# Side-chain swaps in a nanobody against a pentapeptide repeat protein

The target was a cyanobacterial pentapeptide repeat family protein: MNTKEILSRYAAGQRDFRNMNMMAVNFRSMNLVGINLSGANLSKANLTKTNLSHANLTGAILTGATLTEANLTRTNLTDANLSGTNLNEANLRQTYLKGAILPDGIDRTMLSNRPKVPQV

The starting nanobody was: QVQLQESGGGLVQAGGSLRLSCAASGRISNIIEMGWYRQAPGKERELVATILSDGSTVYADSVRGRFTIARDNAKNTVYLQMNSLNPEDTAVYYCNALIEDKVTGEDYDYWGQGTQVTVSS

The site lay in the target's loops, where basic Arg74, Arg93 and Lys116 accompanied His54 and the nonpolar Val33, Val117 and Pro118. Residues are numbered sequentially along each chain, not by an antibody scheme. All structures and binding outcomes here were computed predictions, not measurements.

## Mutant 1: I32E and D54L

Binder Ile32 (CDR1) rested against target Arg93, while binder Asp54 (CDR2) grazed target Asn51. Carrying I32E and D54L, the modelled complex appeared far less stable than the start. No reliable pose emerged, so a nearby arginine was evidently no guarantee that a new acid would help.

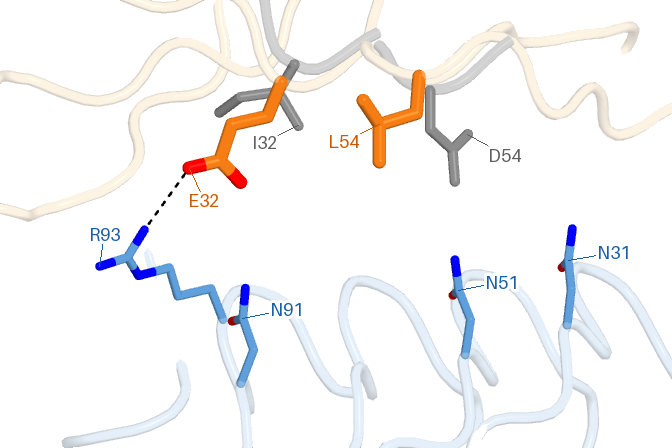
I32E and D54L near target Asn51 and Arg93, with old side chains gray, new ones orange and target residues blue. Dashes in these pictures mark polar contacts in a single prediction; the text goes by what most predictions agree on, which may be fewer bonds.

## Mutant 2: L52I and S56T

In CDR2, Leu52 brushed the target around Val33 and Ser53, and Ser56 hydrogen-bonded to target Asn31 and lay against Val33. With L52I and S56T swapped in, the nanobody ended up a much weaker predicted binder. Its placement became uncertain. Both swaps added branching beside the backbone, which this loop may accommodate poorly.

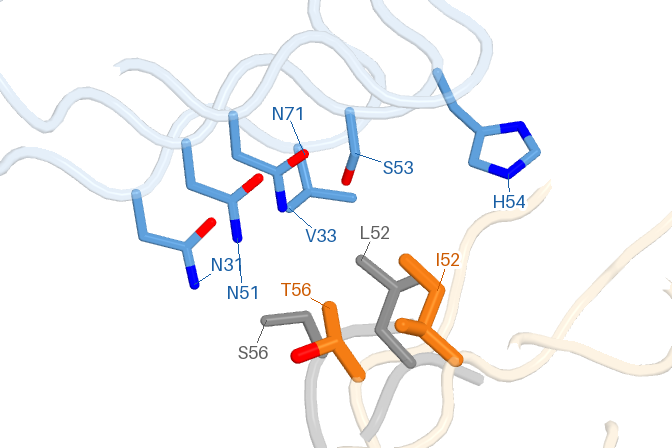
L52I and S56T near target Asn31, Val33 and Ser53.

## Mutant 3: E106L and Y108D

In CDR3, Glu106 formed a salt bridge with target Lys116, and Tyr108 lay along Lys116, Val117 and Pro118. Together, E106L and Y108D were expected to strengthen the complex, and this mutant became the current lead. Neither new residue held a persistent target contact, so the contacts left the gain unexplained.

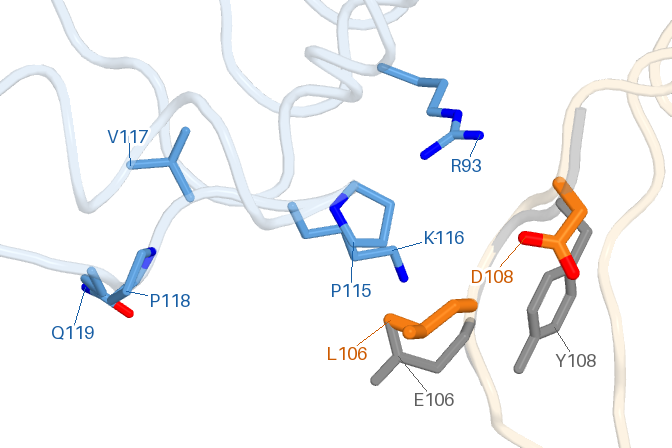
E106L and Y108D near target Lys116, Val117 and Pro118.

## Mutant 4: L98W

Binder Leu98 (CDR3) only skimmed target Thr73, Arg74 and Gln94. Predicted affinity for the L98W mutant went up, and the swap was carried forward. Trp98 packed against those residues and Arg93, while framework Tyr37 gained contact with target Val117. The broad indole probably filled space that leucine left open, and aromatic rings pair well with arginine.

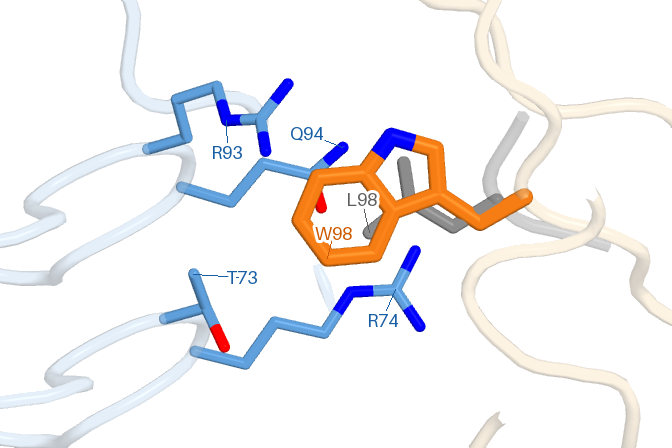
L98W beside target Thr73, Arg74, Arg93 and Gln94.

## Mutant 5: E33D and W98L

Binder Glu33 (CDR1) packed against target His54 and Arg74, hydrogen-bonding to the first and forming a salt bridge with the second. Trp98 covered the patch around target Arg93. With E33D and W98L, the predicted complex looked far less stable than the current lead.

The pose shifted. Asp33 kept the polar bonds but stopped packing on His54, Leu98 missed target Thr73, and binder Tyr37 left target Val117. Losing tryptophan probably hurt, given mutant 4, and the shorter acid may have added to the cost.

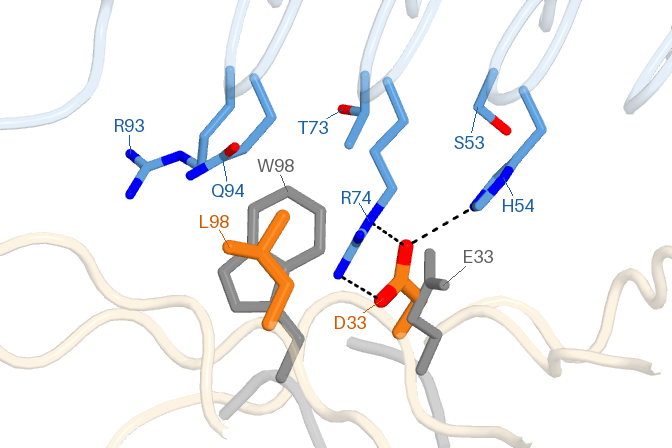
E33D and W98L near target His54, Arg74 and Arg93.

## Mutant 6: S56A and L106E

Binder Ser56 touched target Asn31 and Val33, whereas Leu106 had no lasting partner. Swapping in S56A and L106E gave a stronger predicted binder, which became the current lead. Ala56 gave up the Asn31 hydrogen bond but stayed against Val33, and the restored Glu106 found no steady contact. A methyl group may suit that valine, or the extra acid may suit the basic site; the pair could not be separated.

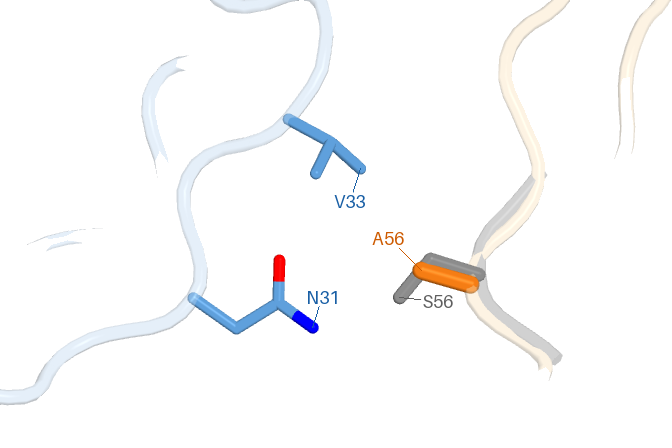
S56A beside target Asn31 and Val33.

## Mutant 7: T50G and W98D

Binder Thr50 (CDR2) leaned on target His54, and Trp98 on the patch containing Arg74 and Arg93. T50G with W98D was expected to weaken the complex greatly. No dependable pose was found. Both swaps removed packing surface, and a negative charge apparently could not make up for it.

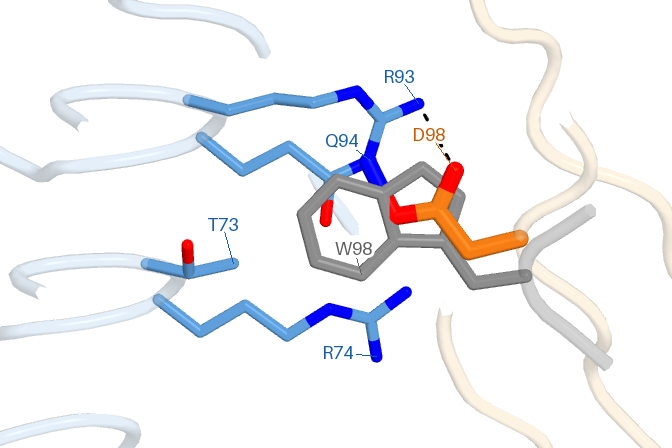
W98D near target Thr73, Arg74, Arg93 and Gln94.

## Mutant 8: I28V and I99L

Neither Ile28 (CDR1) nor Ile99 (CDR3) touched the target consistently. Predicted affinity with I28V and I99L stayed about the same, and the current lead was kept. The new residues also stayed clear of the target, which probably explained why these mild swaps mattered little.

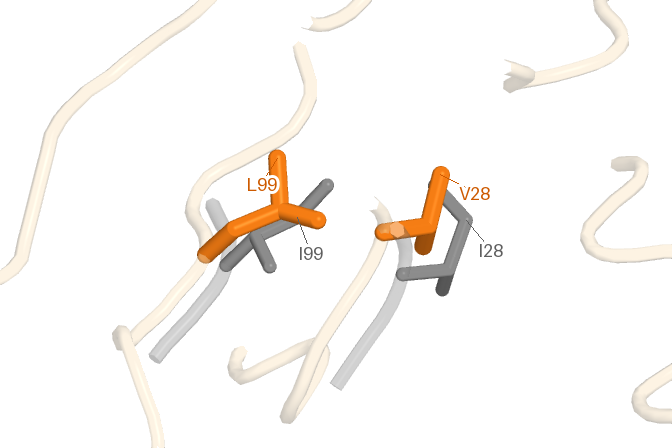
I28V and I99L, with no target residue close enough to draw.

## Mutant 9: G105E and D109W

In CDR3, Gly105 grazed target Arg93. Asp109 made a salt bridge with target Arg74, hydrogen-bonded to Gln94 and packed against Lys116. Carrying G105E and D109W, the modelled complex appeared much less stable. The binder had no trustworthy pose. Tryptophan could not reproduce the aspartate's charge pairing, and replacing glycine may have strained the loop.

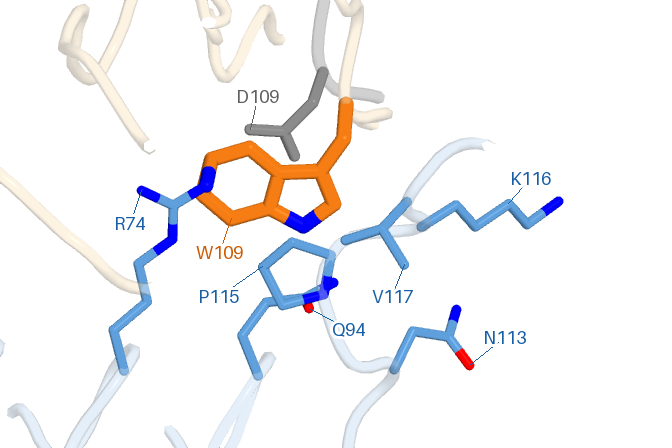
D109W near target Arg74, Gln94 and Lys116.

## Mutant 10: I28V

Binder Ile28, still without a steady target contact, was now changed alone. With I28V swapped in, the nanobody was predicted to bind much like the current lead, which stayed in place. Val28 also lay outside the interface, so the lost methyl group seemed unimportant.

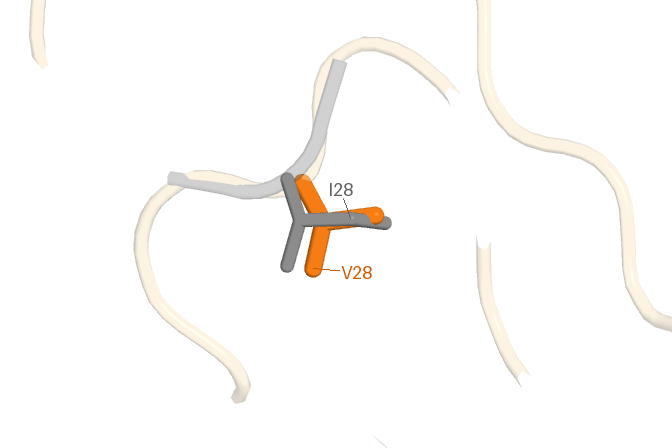
I28V, with no target residue near enough to show.

## Mutant 11: E33D and T50E

Binder Glu33 and Thr50 both met target His54, and Glu33 also paired with Arg74. E33D with T50E was expected to weaken the complex severely. No convincing pose remained. Shortening one acid and placing another nearby may have spoiled the fit around the histidine and brought like charges together.

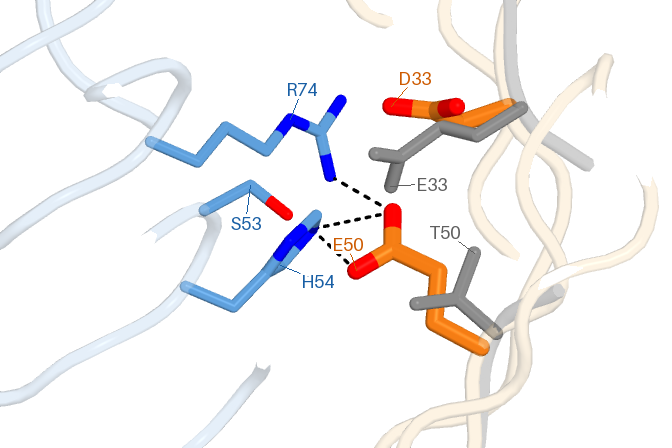
E33D and T50E near target Ser53, His54 and Arg74.

## Mutant 12: W98Q and D109W

Binder Trp98 and Asp109 both engaged target Arg74 and Gln94, one through packing and the other through polar bonds. Predicted affinity with W98Q and D109W fell sharply. The binder could not be placed reliably, suggesting that a tryptophan at 109 was no substitute for the original ring and acid.

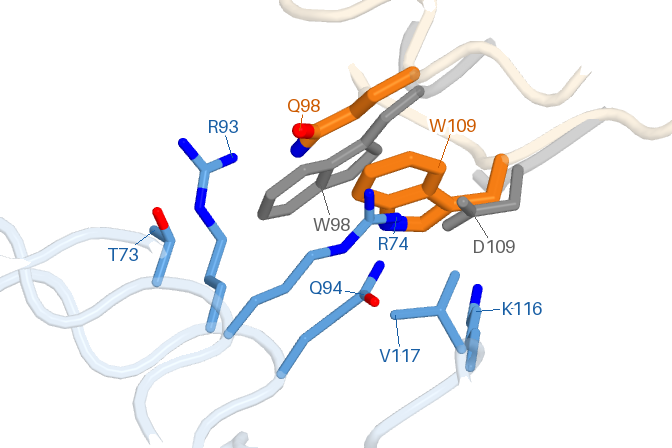
W98Q and D109W laid onto the earlier design's pose, near target Arg74, Arg93 and Gln94.

## Mutant 13: L52Y and V58T

In CDR2, Leu52 lightly touched the target around Ser53, while Val58 sat against target Val33, Gly34 and His54. With L52Y and V58T, the computed complex appeared far less stable. Its pose was unresolved. Tyrosine may have been too bulky, or threonine's hydroxyl may have suited the contact less than valine's methyl.

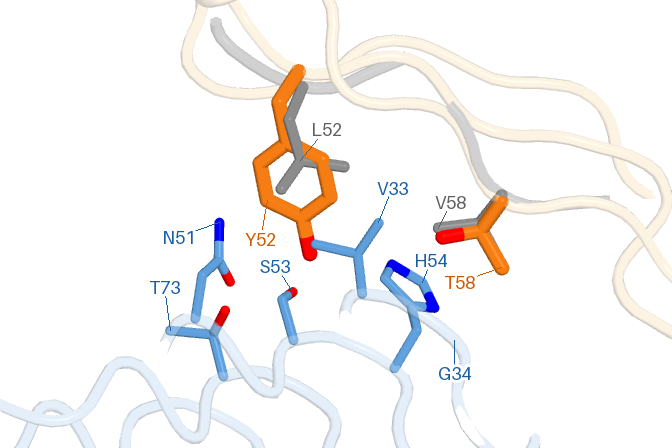
L52Y and V58T laid onto the earlier design's pose, near target Val33, Gly34 and His54.

## Mutant 14: A56I and E100W

Binder Ala56 touched target Val33, and Glu100 (CDR3) formed a salt bridge with target Arg93. Swapping in A56I and E100W left a much weaker predicted binder. No credible pose emerged. Losing the charge pair could explain this, as could crowding at 56, where branched threonine had also accompanied a large drop.

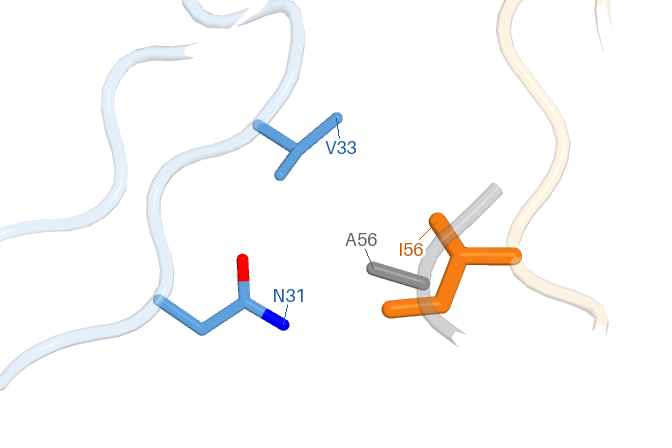
A56I beside target Asn31 and Val33.

## Mutant 15: T50S and D108L

Binder Thr50 packed against target His54, and in the current lead Asp108 formed a salt bridge with target Lys116. T50S with D108L was expected to weaken the complex, and was not kept. Ser50 and Leu108 only grazed those partners. Binder Asn96 gained a hydrogen bond to target Arg74, apparently too little to offset the lost packing and charge pair.

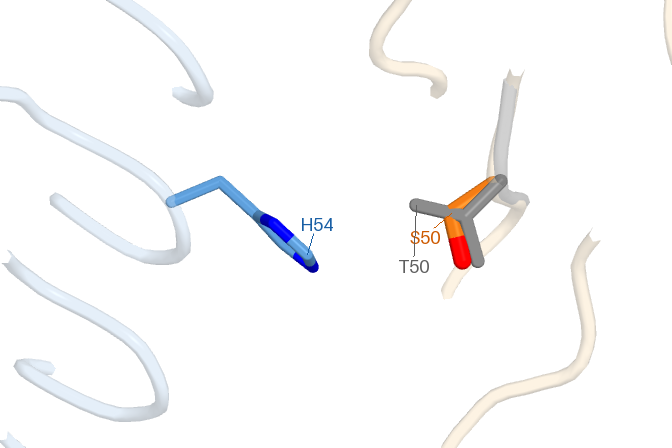
T50S beside target His54.

## Mutant 16: I32T

Binder Ile32 made only glancing contact with target Arg93 in the current lead. Predicted affinity for the I32T mutant went down. Thr32 held no steady contact. So small a change hardly explained the drop, though isoleucine may also have supported the shape of CDR1.

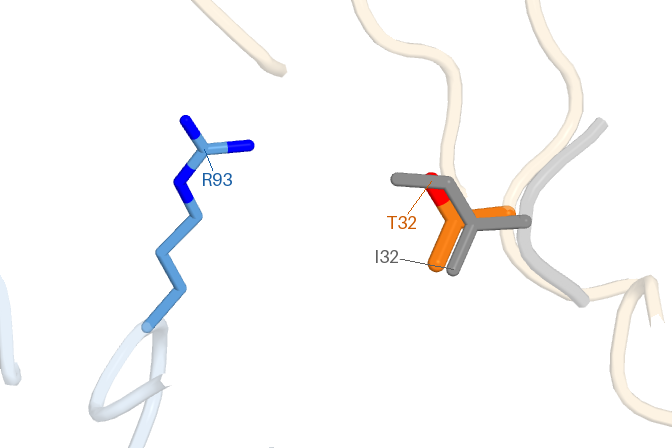
I32T near target Arg93.

## Mutant 17: E33S and L52P

Binder Glu33 linked target His54 and Arg74, while Leu52 skimmed the surface around target Ser53. Carrying E33S and L52P, the modelled complex appeared far less stable than the current lead. No reliable pose survived. Serine lacked the reach and charge for the salt bridge, and proline may have distorted CDR2.

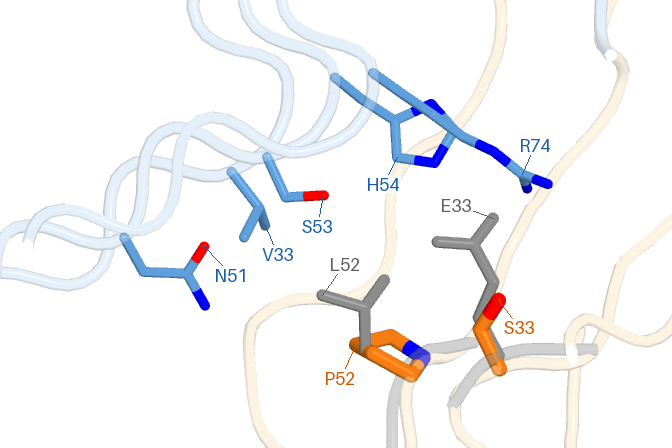
E33S and L52P laid onto the earlier design's pose, near target Ser53, His54 and Arg74.

## What this target wants

The best design was mutant 6, which differed from the start by S56A, L98W and Y108D: QVQLQESGGGLVQAGGSLRLSCAASGRISNIIEMGWYRQAPGKERELVATILSDGATVYADSVRGRFTIARDNAKNTVYLQMNSLNPEDTAVYYCNAWIEDKVTGEDDDYWGQGTQVTVSS

It was predicted to bind far better than the start, with a confidently modelled interface.

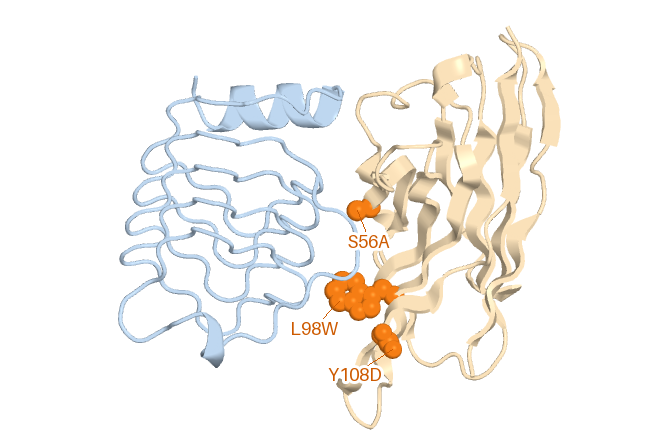
The whole final complex, target pale blue and binder pale orange, with side chains that differ from the start as orange spheres.

The predictions favored a large aromatic at binder position 98, covering target Thr73, Arg74, Arg93 and Gln94; this was the only gain traced to a single swap. Around it they favored acids facing the target's basic residues: Glu33 and Asp109 for Arg74, Glu100 and Asp107 for Arg93, and Asp108 for Lys116.

In CDR2 they favored compact packing, with Thr50, Ala56 and Val58 against the target's Val33 and His54 patch. Framework Tyr37, Arg45 and Trp111 covered target Val117 and Pro118. Ile32 was worth keeping, while positions 28 and 99 tolerated conservative swaps.

The predictions argued against shrinking Trp98, shortening Glu33, trading the paired acids for hydrophobic residues, branching at 56, or replacing Thr50 or Leu52. Most of these warnings came from double swaps, so the blame on any single position remains an inference.